Student: The target is TomA0, from Burkholderiales: MRNQSVVEQPIAIDPSDRFVKVTRINPQGFVEFEFAIGTPELCVELMLPPTAFEEFCLAQKASRLDAFGNFVRH

The starting nanobody, numbered sequentially along its chain: QVQLVQSGGGLVQAGGSLRLSCAASVRISGANLMGWYRQAPGKQRELVADIFSPGIAFYADSGKGRFTISRDNAKNTVYLQMNRLKPEDTAVYYCHAMFASIDGGEAWGQGTQVTVSS

The predicted pose of the binder on its target:
């Protein structure tokens, strides 16, 4: 009868996990995206030109999320 | 408003190849992201590949090494070459674009069925 107890925190957040989700290309030609560390739900919104976005993702070793929030590398 | 018109698709035996095409109804001259999603029965729509202009291609693991995305900017068209097809590639394939235009700049194609028989 313990299986419904208060669930411990979700699987530990690993600060080395980085995520990006492209949300829009704006009228100025910038890539708007969400960037998250540890978990996709804790994100900030950023924007960069396309080539800088690609460089940022490489530098952060970020996993790409698709438009629906699914990991692309799985 | 930009419309994406898909062509290609159909029924193919396992090990076969198909090429999907997606043409934009108007010229897309600014930065853009075009690509392909797929949705198998009972599953969520998932990214297969996309490509920035300017930029490079990105591939999901499901088709990596077998699928190639390319574009022809003169025709405002993106292609997905699918080789060594497997039954698990059976899905409806959707073209998707985000582009630097007025009013949100996003479009989806109508979908095309790809069926891979064993």
């Amino acid at each position: 009868m313990r299986n419904q107890s208060v669930v411990e925190q979700p699987i530990a957040i690993d600060p080395s996990d980085r995520f990006v989700k492209v949300t829009r290309i704006n009228p100025q030609g910038f890539v708007e995206f969400e960037f998250a560390i540890g978990t996709p739900e804790l994100c900030v919104e950023l924007m960069l030109p396309p080539t800088a976005f690609e460089e940022f993702c490489l530098a952060q070793k970020a996993s790409r999320l698709d438009a629906f929030g699914n990991f692309v590398r799985h | 408003q930009v419309q994406l018109v898909q062509s290609g698709g159909g029924l193919v035996q396992a090990g076969g190849s198909l090429r999907l095409s997606c043409a934009a109804s108007v010229r897309i001259s600014g930065a853009n992201l075009m690509g392909w999603y797929r949705q198998a029965p009972g599953k969520q729509r998932e990214l297969v590949a996309d490509i920035f202009s300017p930029g490079i291609a990105f591939y999901a693991d499901s088709g990596k090494g077998r699928f190639t995305i390319s574009r022809d900017n003169a025709k405002n068209t993106v292609y997905l070459q699918m080789n060594r097809l497997k039954p698990e590639d059976t899905a409806v394939y959707y073209c998707h674009a985000m582009f630097a235009s007025i009013d949100g700049g996003e479009a989806w194609g109508q979908g095309t069925q790809v069926t891979v028989s064993s």

Tutor: Nothing here has been tested in an assay; all structures and effects on binding are a model's predictions.

Student: The first step makes two swaps in the binder, P54->S in CDR2 and A100->S in CDR3. Are they predicted to strengthen or weaken binding?

Tutor: Neither; predicted binding stays about the same. The binder's P54 rests against target P50, whereas serine finds no lasting partner. Position 100 trades target P27 for I25, and a few contacts appear elsewhere, with no net benefit. The starting design remains the template, the best so far on which each step builds.

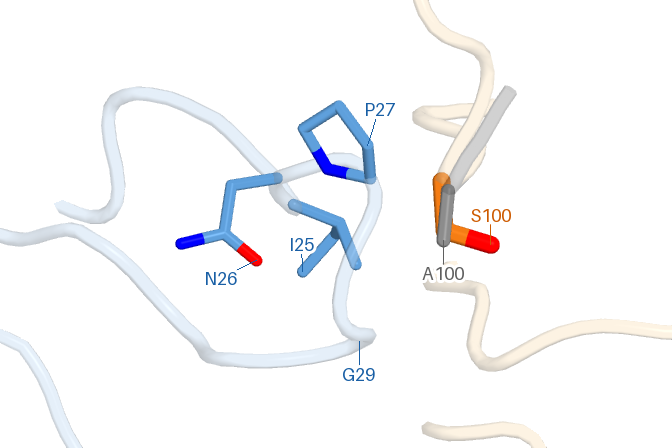
A100->S near target I25, N26, P27 and G29, with the old side chain gray, the new one orange and target residues blue. Here and below, any dashes link polar atoms that lie close in one sampled model; some don't hold up in repeat predictions, and the text doesn't count them.

Student: Judge F58->Y in CDR2: does binding drop?

Tutor: No, it holds steady in the prediction. The binder's phenylalanine lies against target R64 and V72. Tyrosine keeps R64 but loses V72, while binder I56 picks up target E54. The added hydroxyl seems to offer no advantage, so F58 stays.

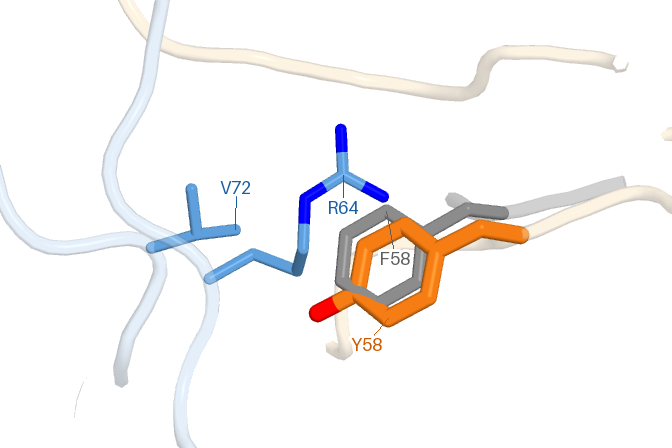
F58->Y beside target R64 and V72.

Student: Would L33->W in CDR1 help or hurt?

Tutor: It is predicted to hurt. The binder's leucine only grazes target V22, I25 and R64, and with tryptophan the model cannot place the binder reliably. Light contact need not mean spare room: the large double ring may simply not fit.

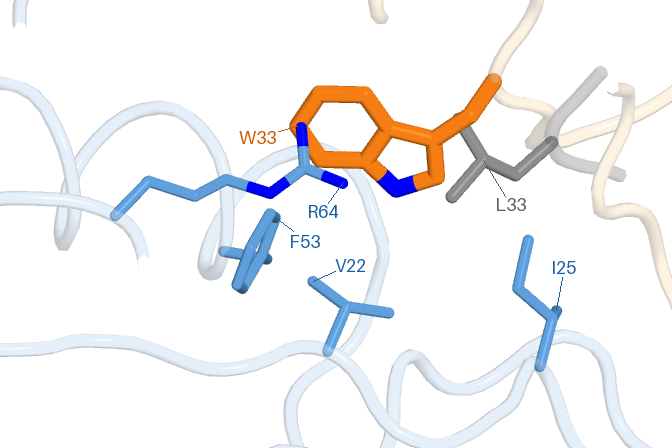
L33->W among target V22, I25, F53 and R64.

Student: Is Y59->D in CDR2 bad news for binding?

Tutor: Neither good nor bad, by prediction. Neither residue keeps up a contact with the target, so the new negative charge has no evident partner. Binder L33 settles against target V22 and I25, but the template does not change.

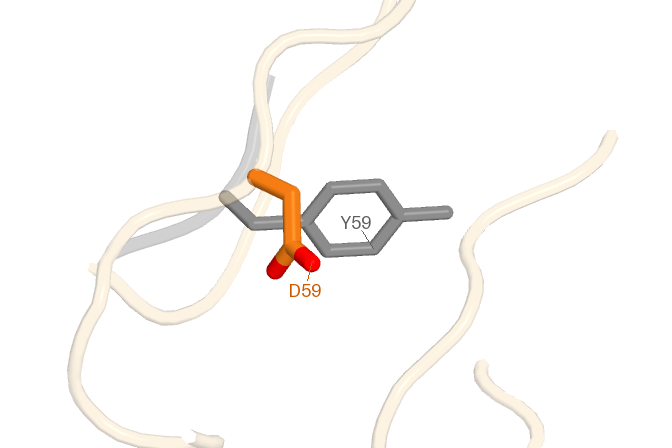
Y59->D, with no target residue near enough to be drawn.

Student: Should G30->N in CDR1, together with P54->S, strengthen or weaken binding?

Tutor: Neither; computed binding is about level. The binder's position 30 stays clear of the target either way, and S54 again gives up the proline's contact with target P50. Binder I56 and F58 gain contacts with target E54 and F53, respectively. Neither swap is kept.

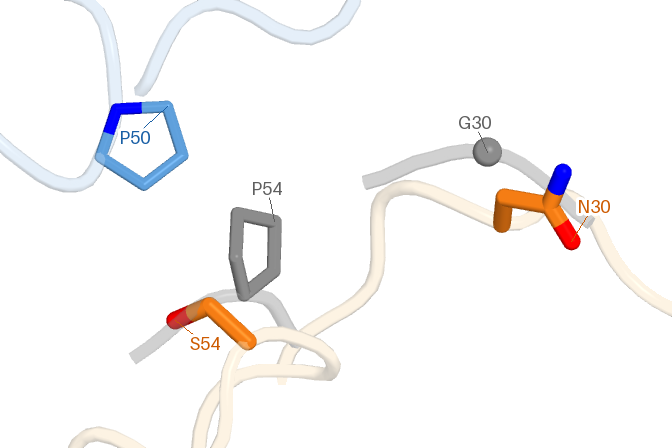
P54->S and G30->N, shown with target P50.

Student: With D50->N in CDR2 and S101->V in CDR3, does binding drop?

Tutor: Yes, predicted binding drops, and the binder's placement becomes uncertain. Its D50 forms a salt bridge with target R64, while its S101 only brushes target P27. Asparagine has nearly the shape of aspartate but no charge, so losing the bridge is a likely cause, though the valine could contribute.

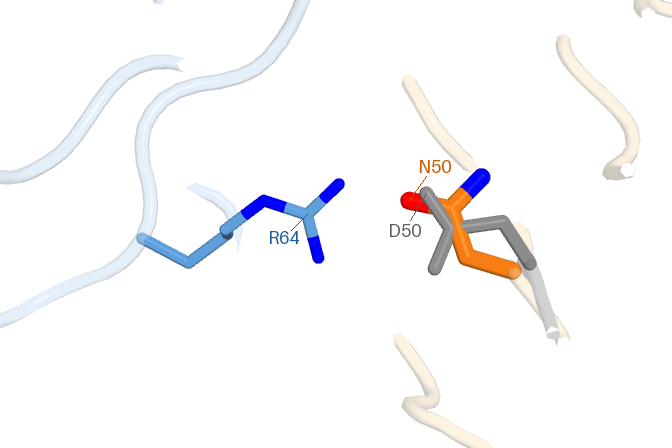
D50->N beside target R64, with the variant laid onto the template's pose.

Student: Would D50->T with F58->N help or hurt?

Tutor: Hurt, and badly, the model says. No dependable bound arrangement emerges. In the template, both binder residues meet target R64, one through charge and the other through a ring that also covers target V72. Two small neutral side chains probably replace neither role, but their effects cannot be separated here.

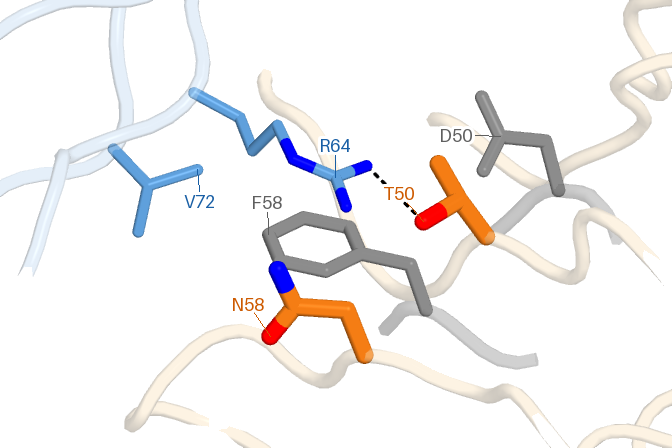
F58->N and D50->T near target R64 and V72.

Student: Is D50->V with G55->S, both in CDR2, bad news?

Tutor: Yes, very bad news for predicted binding, again without a trustworthy placement. Valine cannot pair with the charge on target R64. The binder's G55 hardly reaches target E54, although replacing glycine could strain the loop. Each variant that neutralizes D50 also carries another swap, but together they suggest that the salt bridge matters.

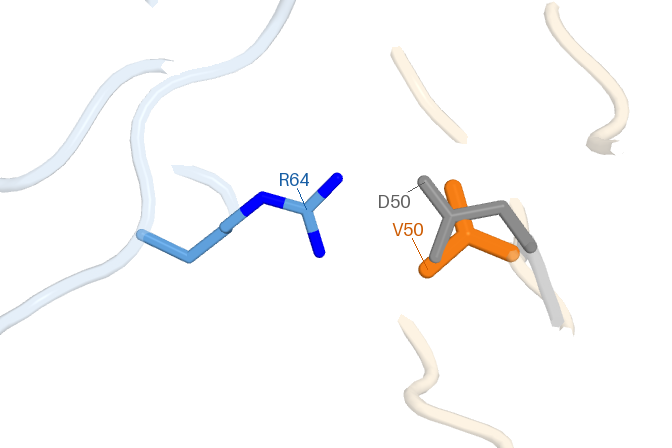
D50->V beside target R64, with the variant overlaid on the template's pose.

Student: Is A100->K alone predicted to strengthen or weaken binding?

Tutor: Predicted to weaken it. The binder's alanine sits against target P27, and with lysine the model is unsure where the binder goes. Serine was tolerated here in a paired swap, so this spot may take small residues more readily than a long, charged one.

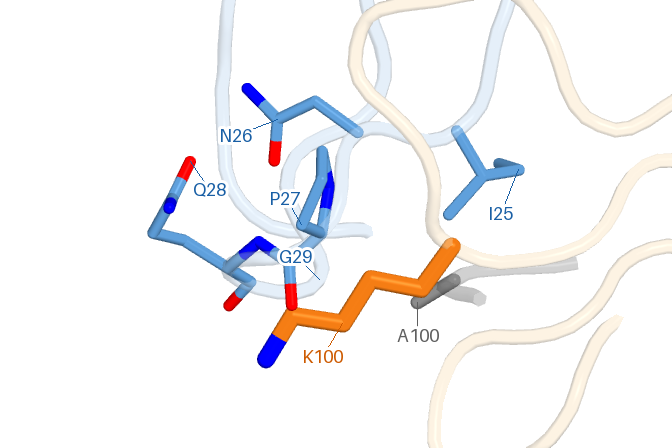
A100->K near target I25 through G29, with the variant laid onto the template's pose.

Student: Judge M98->T in CDR3: does binding drop?

Tutor: Yes, it falls sharply in the prediction, and no convincing complex forms. The binder's methionine lies along T23 and R24 on a target strand. Threonine is shorter, branched and more polar, so it probably cannot reproduce that flexible, greasy contact.

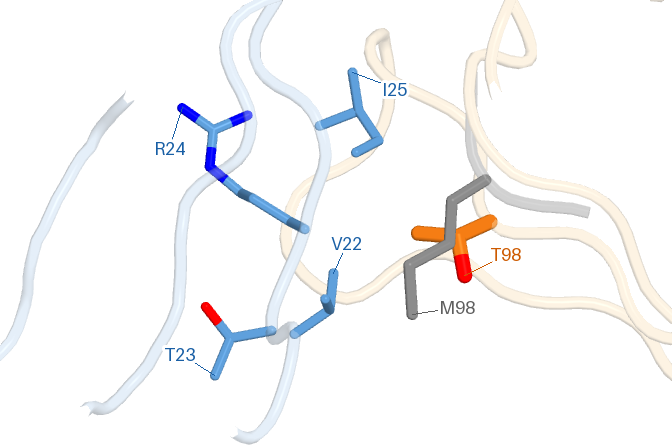
M98->T beside target V22, T23, R24 and I25.

Student: Would A31->Y in CDR1 with P54->S help or hurt?

Tutor: Help, and greatly, according to the model. The binder's alanine touches only target G29. Tyrosine spreads across target I25, V31, P50 and E54, and hydrogen-bonds to E54. Binder S54 leaves target P50 and also hydrogen-bonds to that glutamate. Elsewhere, binder F52 gains target R64 and binder F58 and Y59 engage target R73, while binder Y37 lets go of target D66 and A67.

The serine brought no gain in its earlier pairings, which points toward the tyrosine, though the two may cooperate. This variant becomes the template.

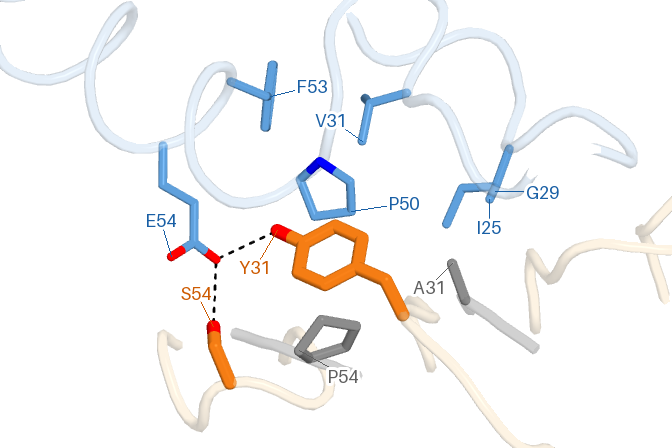
A31->Y and P54->S among target I25, G29, V31, P50, F53 and E54.

Student: Is F52->R with I56->F, both in CDR2, bad news?

Tutor: Yes, modelled binding is far weaker, and the binder has no settled position. Its F52 nestles against target F53 and R64, and its I56 against target E54. Arginine would bring a positive charge close to R64, and phenylalanine might crowd E54. Either could be responsible.

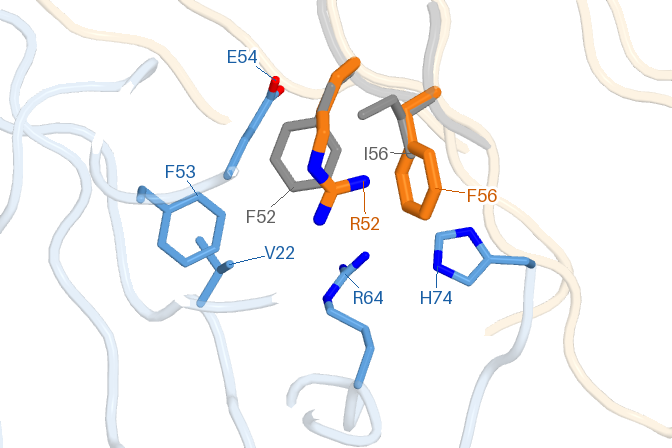
F52->R and I56->F near target V22, F53, E54, R64 and H74, with the variant laid onto the template's pose.

Student: Should F58->Q strengthen or weaken binding?

Tutor: It is predicted to strengthen it. In this template, the binder's ring touches target R64, V72, R73 and H74. Glutamine keeps only R64 and V72, and the hydrogen bonds from binder Y59 and K64 to the backbone of the target's tail disappear. However, binder Y37 regains target D66 and A67, including a hydrogen bond to the A67 backbone. A slimmer side chain may let the framework sit better on that loop. Q58 joins the template.

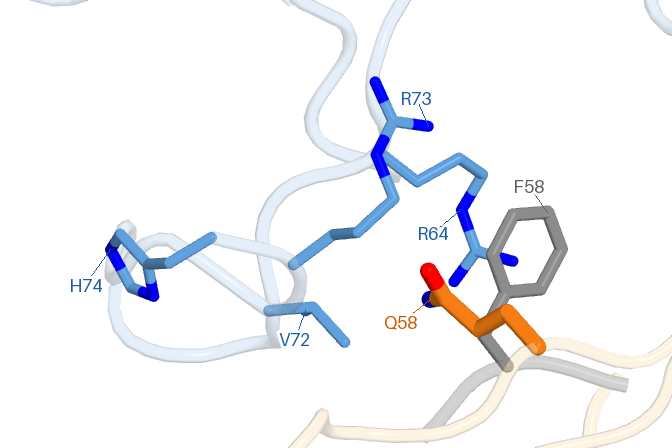
F58->Q beside target R64, V72, R73 and H74.

Student: Judge D50->E: does binding drop?

Tutor: Yes, predicted binding drops steeply. The binder's glutamate still forms a salt bridge with target R64, so the contacts do not explain the loss. Perhaps its extra carbon forces an awkward geometry. Charge alone seems insufficient here.

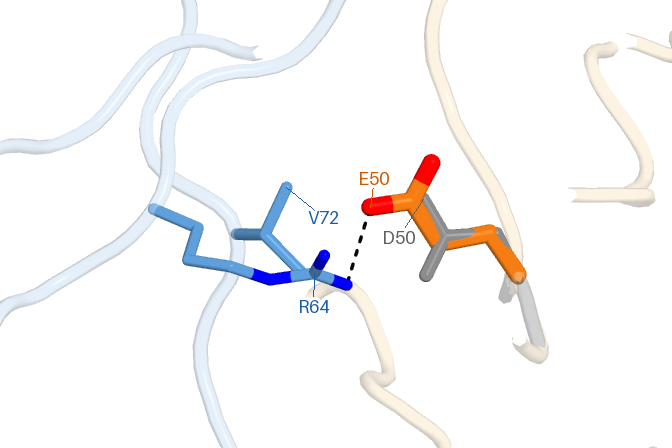
D50->E near target R64 and V72.

Student: Would reverting with Y31->A help or hurt?

Tutor: Hurt, by a wide computed margin. The binder loses the ring's contacts with target V31, P50 and E54, along with its hydrogen bond, and alanine again reaches only target G29. Binder F52 also loses target R64. Since binder S54 is still present, this isolates the tyrosine as necessary for the earlier large gain.

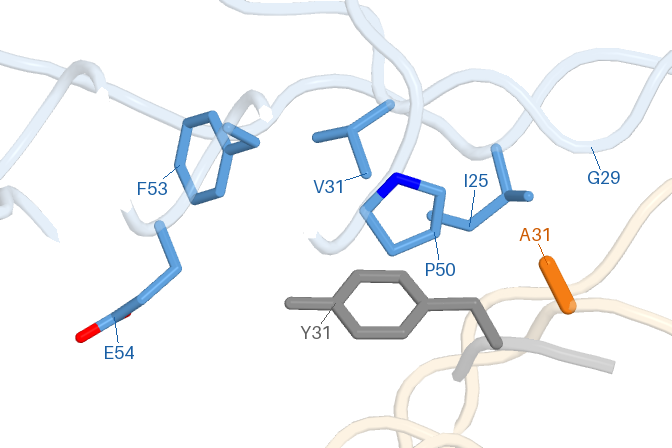
Y31->A among target I25, G29, V31, P50, F53 and E54.

Student: Is Q58->N bad news?

Tutor: Yes, the prediction is weaker binding. The binder's asparagine has the same amide on a side chain one carbon shorter. It keeps target R64 but loses V72, and binder Y37 no longer rests against target A67. Reach seems to matter for an amide here, so Q58 stays.

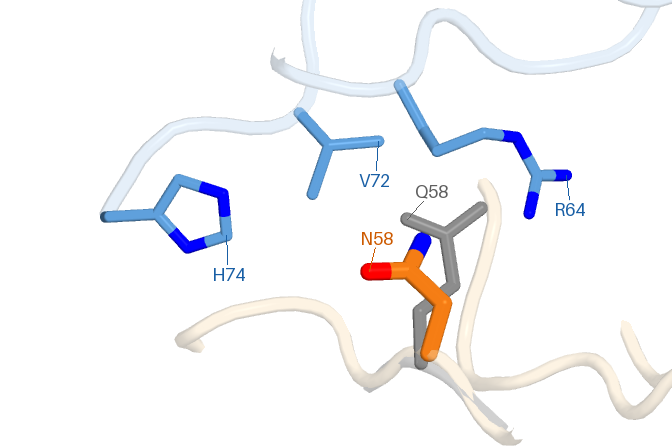
Q58->N near target R64, V72 and H74.

Student: Is F52->Y expected to strengthen or weaken binding?

Tutor: Expected to weaken it considerably. The binder's ring still meets target F53 but no longer R64. The only chemical difference is a hydroxyl, which may lack room or a partner in this spot and so displace the ring.

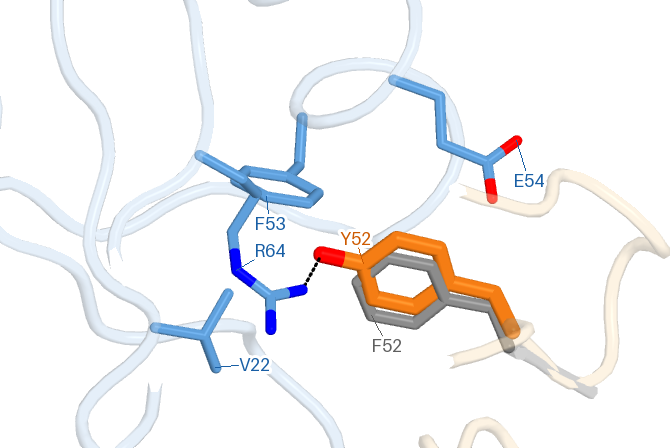
F52->Y among target V22, F53, E54 and R64.

Student: With Y31->F and Q58->Y together, does binding drop?

Tutor: Yes, it drops heavily in the model. Binder F31 keeps the ring contacts and adds target I25, but cannot hydrogen-bond to target E54. Binder Y58 extends to target R73 and H74, and its neighbors add hydrogen bonds and a salt bridge to that tail. Meanwhile, binder Y37 loses target A67 and binder M98 loses target V22. Either swap could be at fault, and extra contacts with the tail evidently do not compensate.

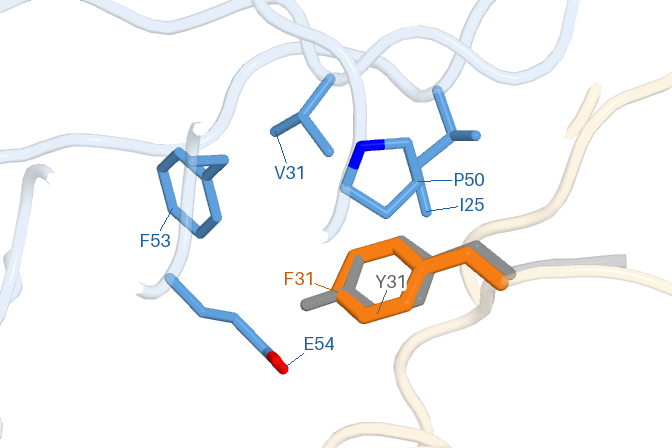
Y31->F beside target I25, V31, P50, F53 and E54.

Student: Would F99->Y in CDR3 help or hurt?

Tutor: It is predicted to help. Either ring barely reaches target I25, so the position's own contacts do not explain the gain. Binder I102 now leans on target P27, hinting at a shift in the loop. Y99 is kept.

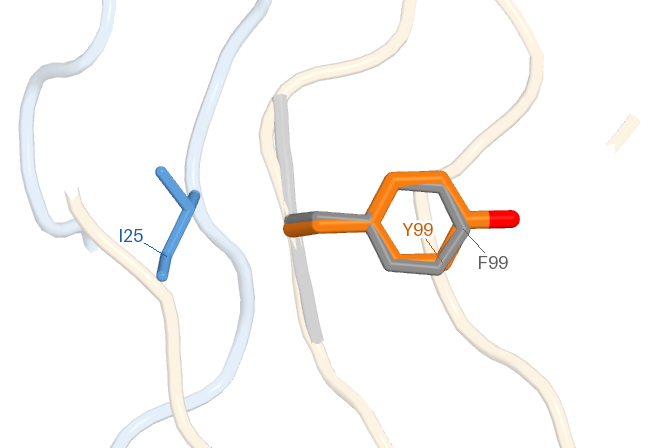
F99->Y beside target I25.

Student: Which design comes out best overall?

Tutor: The one carrying A31->Y, P54->S, F58->Q and F99->Y. Its predicted binding is far better than the start's, and the model is confident about its interface: QVQLVQSGGGLVQAGGSLRLSCAASVRISGYNLMGWYRQAPGKQRELVADIFSSGIAQYADSGKGRFTISRDNAKNTVYLQMNRLKPEDTAVYYCHAMYASIDGGEAWGQGTQVTVSS

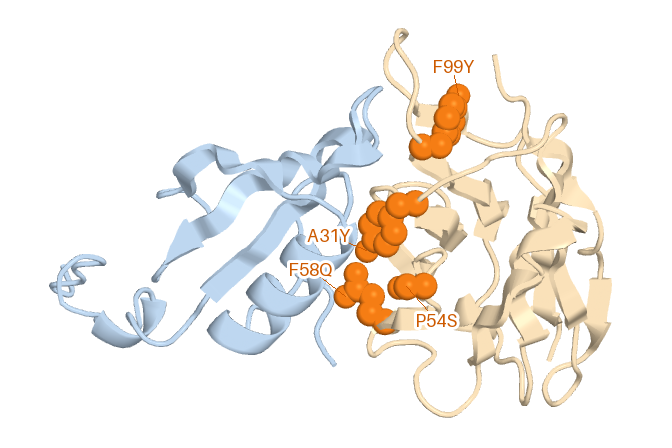
The whole final complex, target pale blue and binder pale orange, with side chains that differ from the start as orange spheres.

Student: What does this target want from a binder?

Tutor: The predictions favor tyrosine at binder position 31, covering target V31 and P50 and hydrogen-bonding to target E54. Binder S54 bonds to that glutamate too, though its separate value is unproven. Around target R64, they favor aspartate at 50 for the salt bridge, phenylalanine at 52 reaching target F53, and glutamine at 58 reaching target V72.

In CDR3, they favor methionine at 98 against target V22 and T23, tyrosine at 99 and a small residue at 100. The binder's framework residues Y37, R45, L47 and W108 hold the target's loop around D66, F68 and V72, although no swap probes them.

The predictions argue against tryptophan at 33, lysine at 100, shorter side chains at 31 or 98, and asparagine at 58. They also discourage assuming that a conservative swap is safe: glutamate at 50 and tyrosine at 52 each cost much of the predicted binding.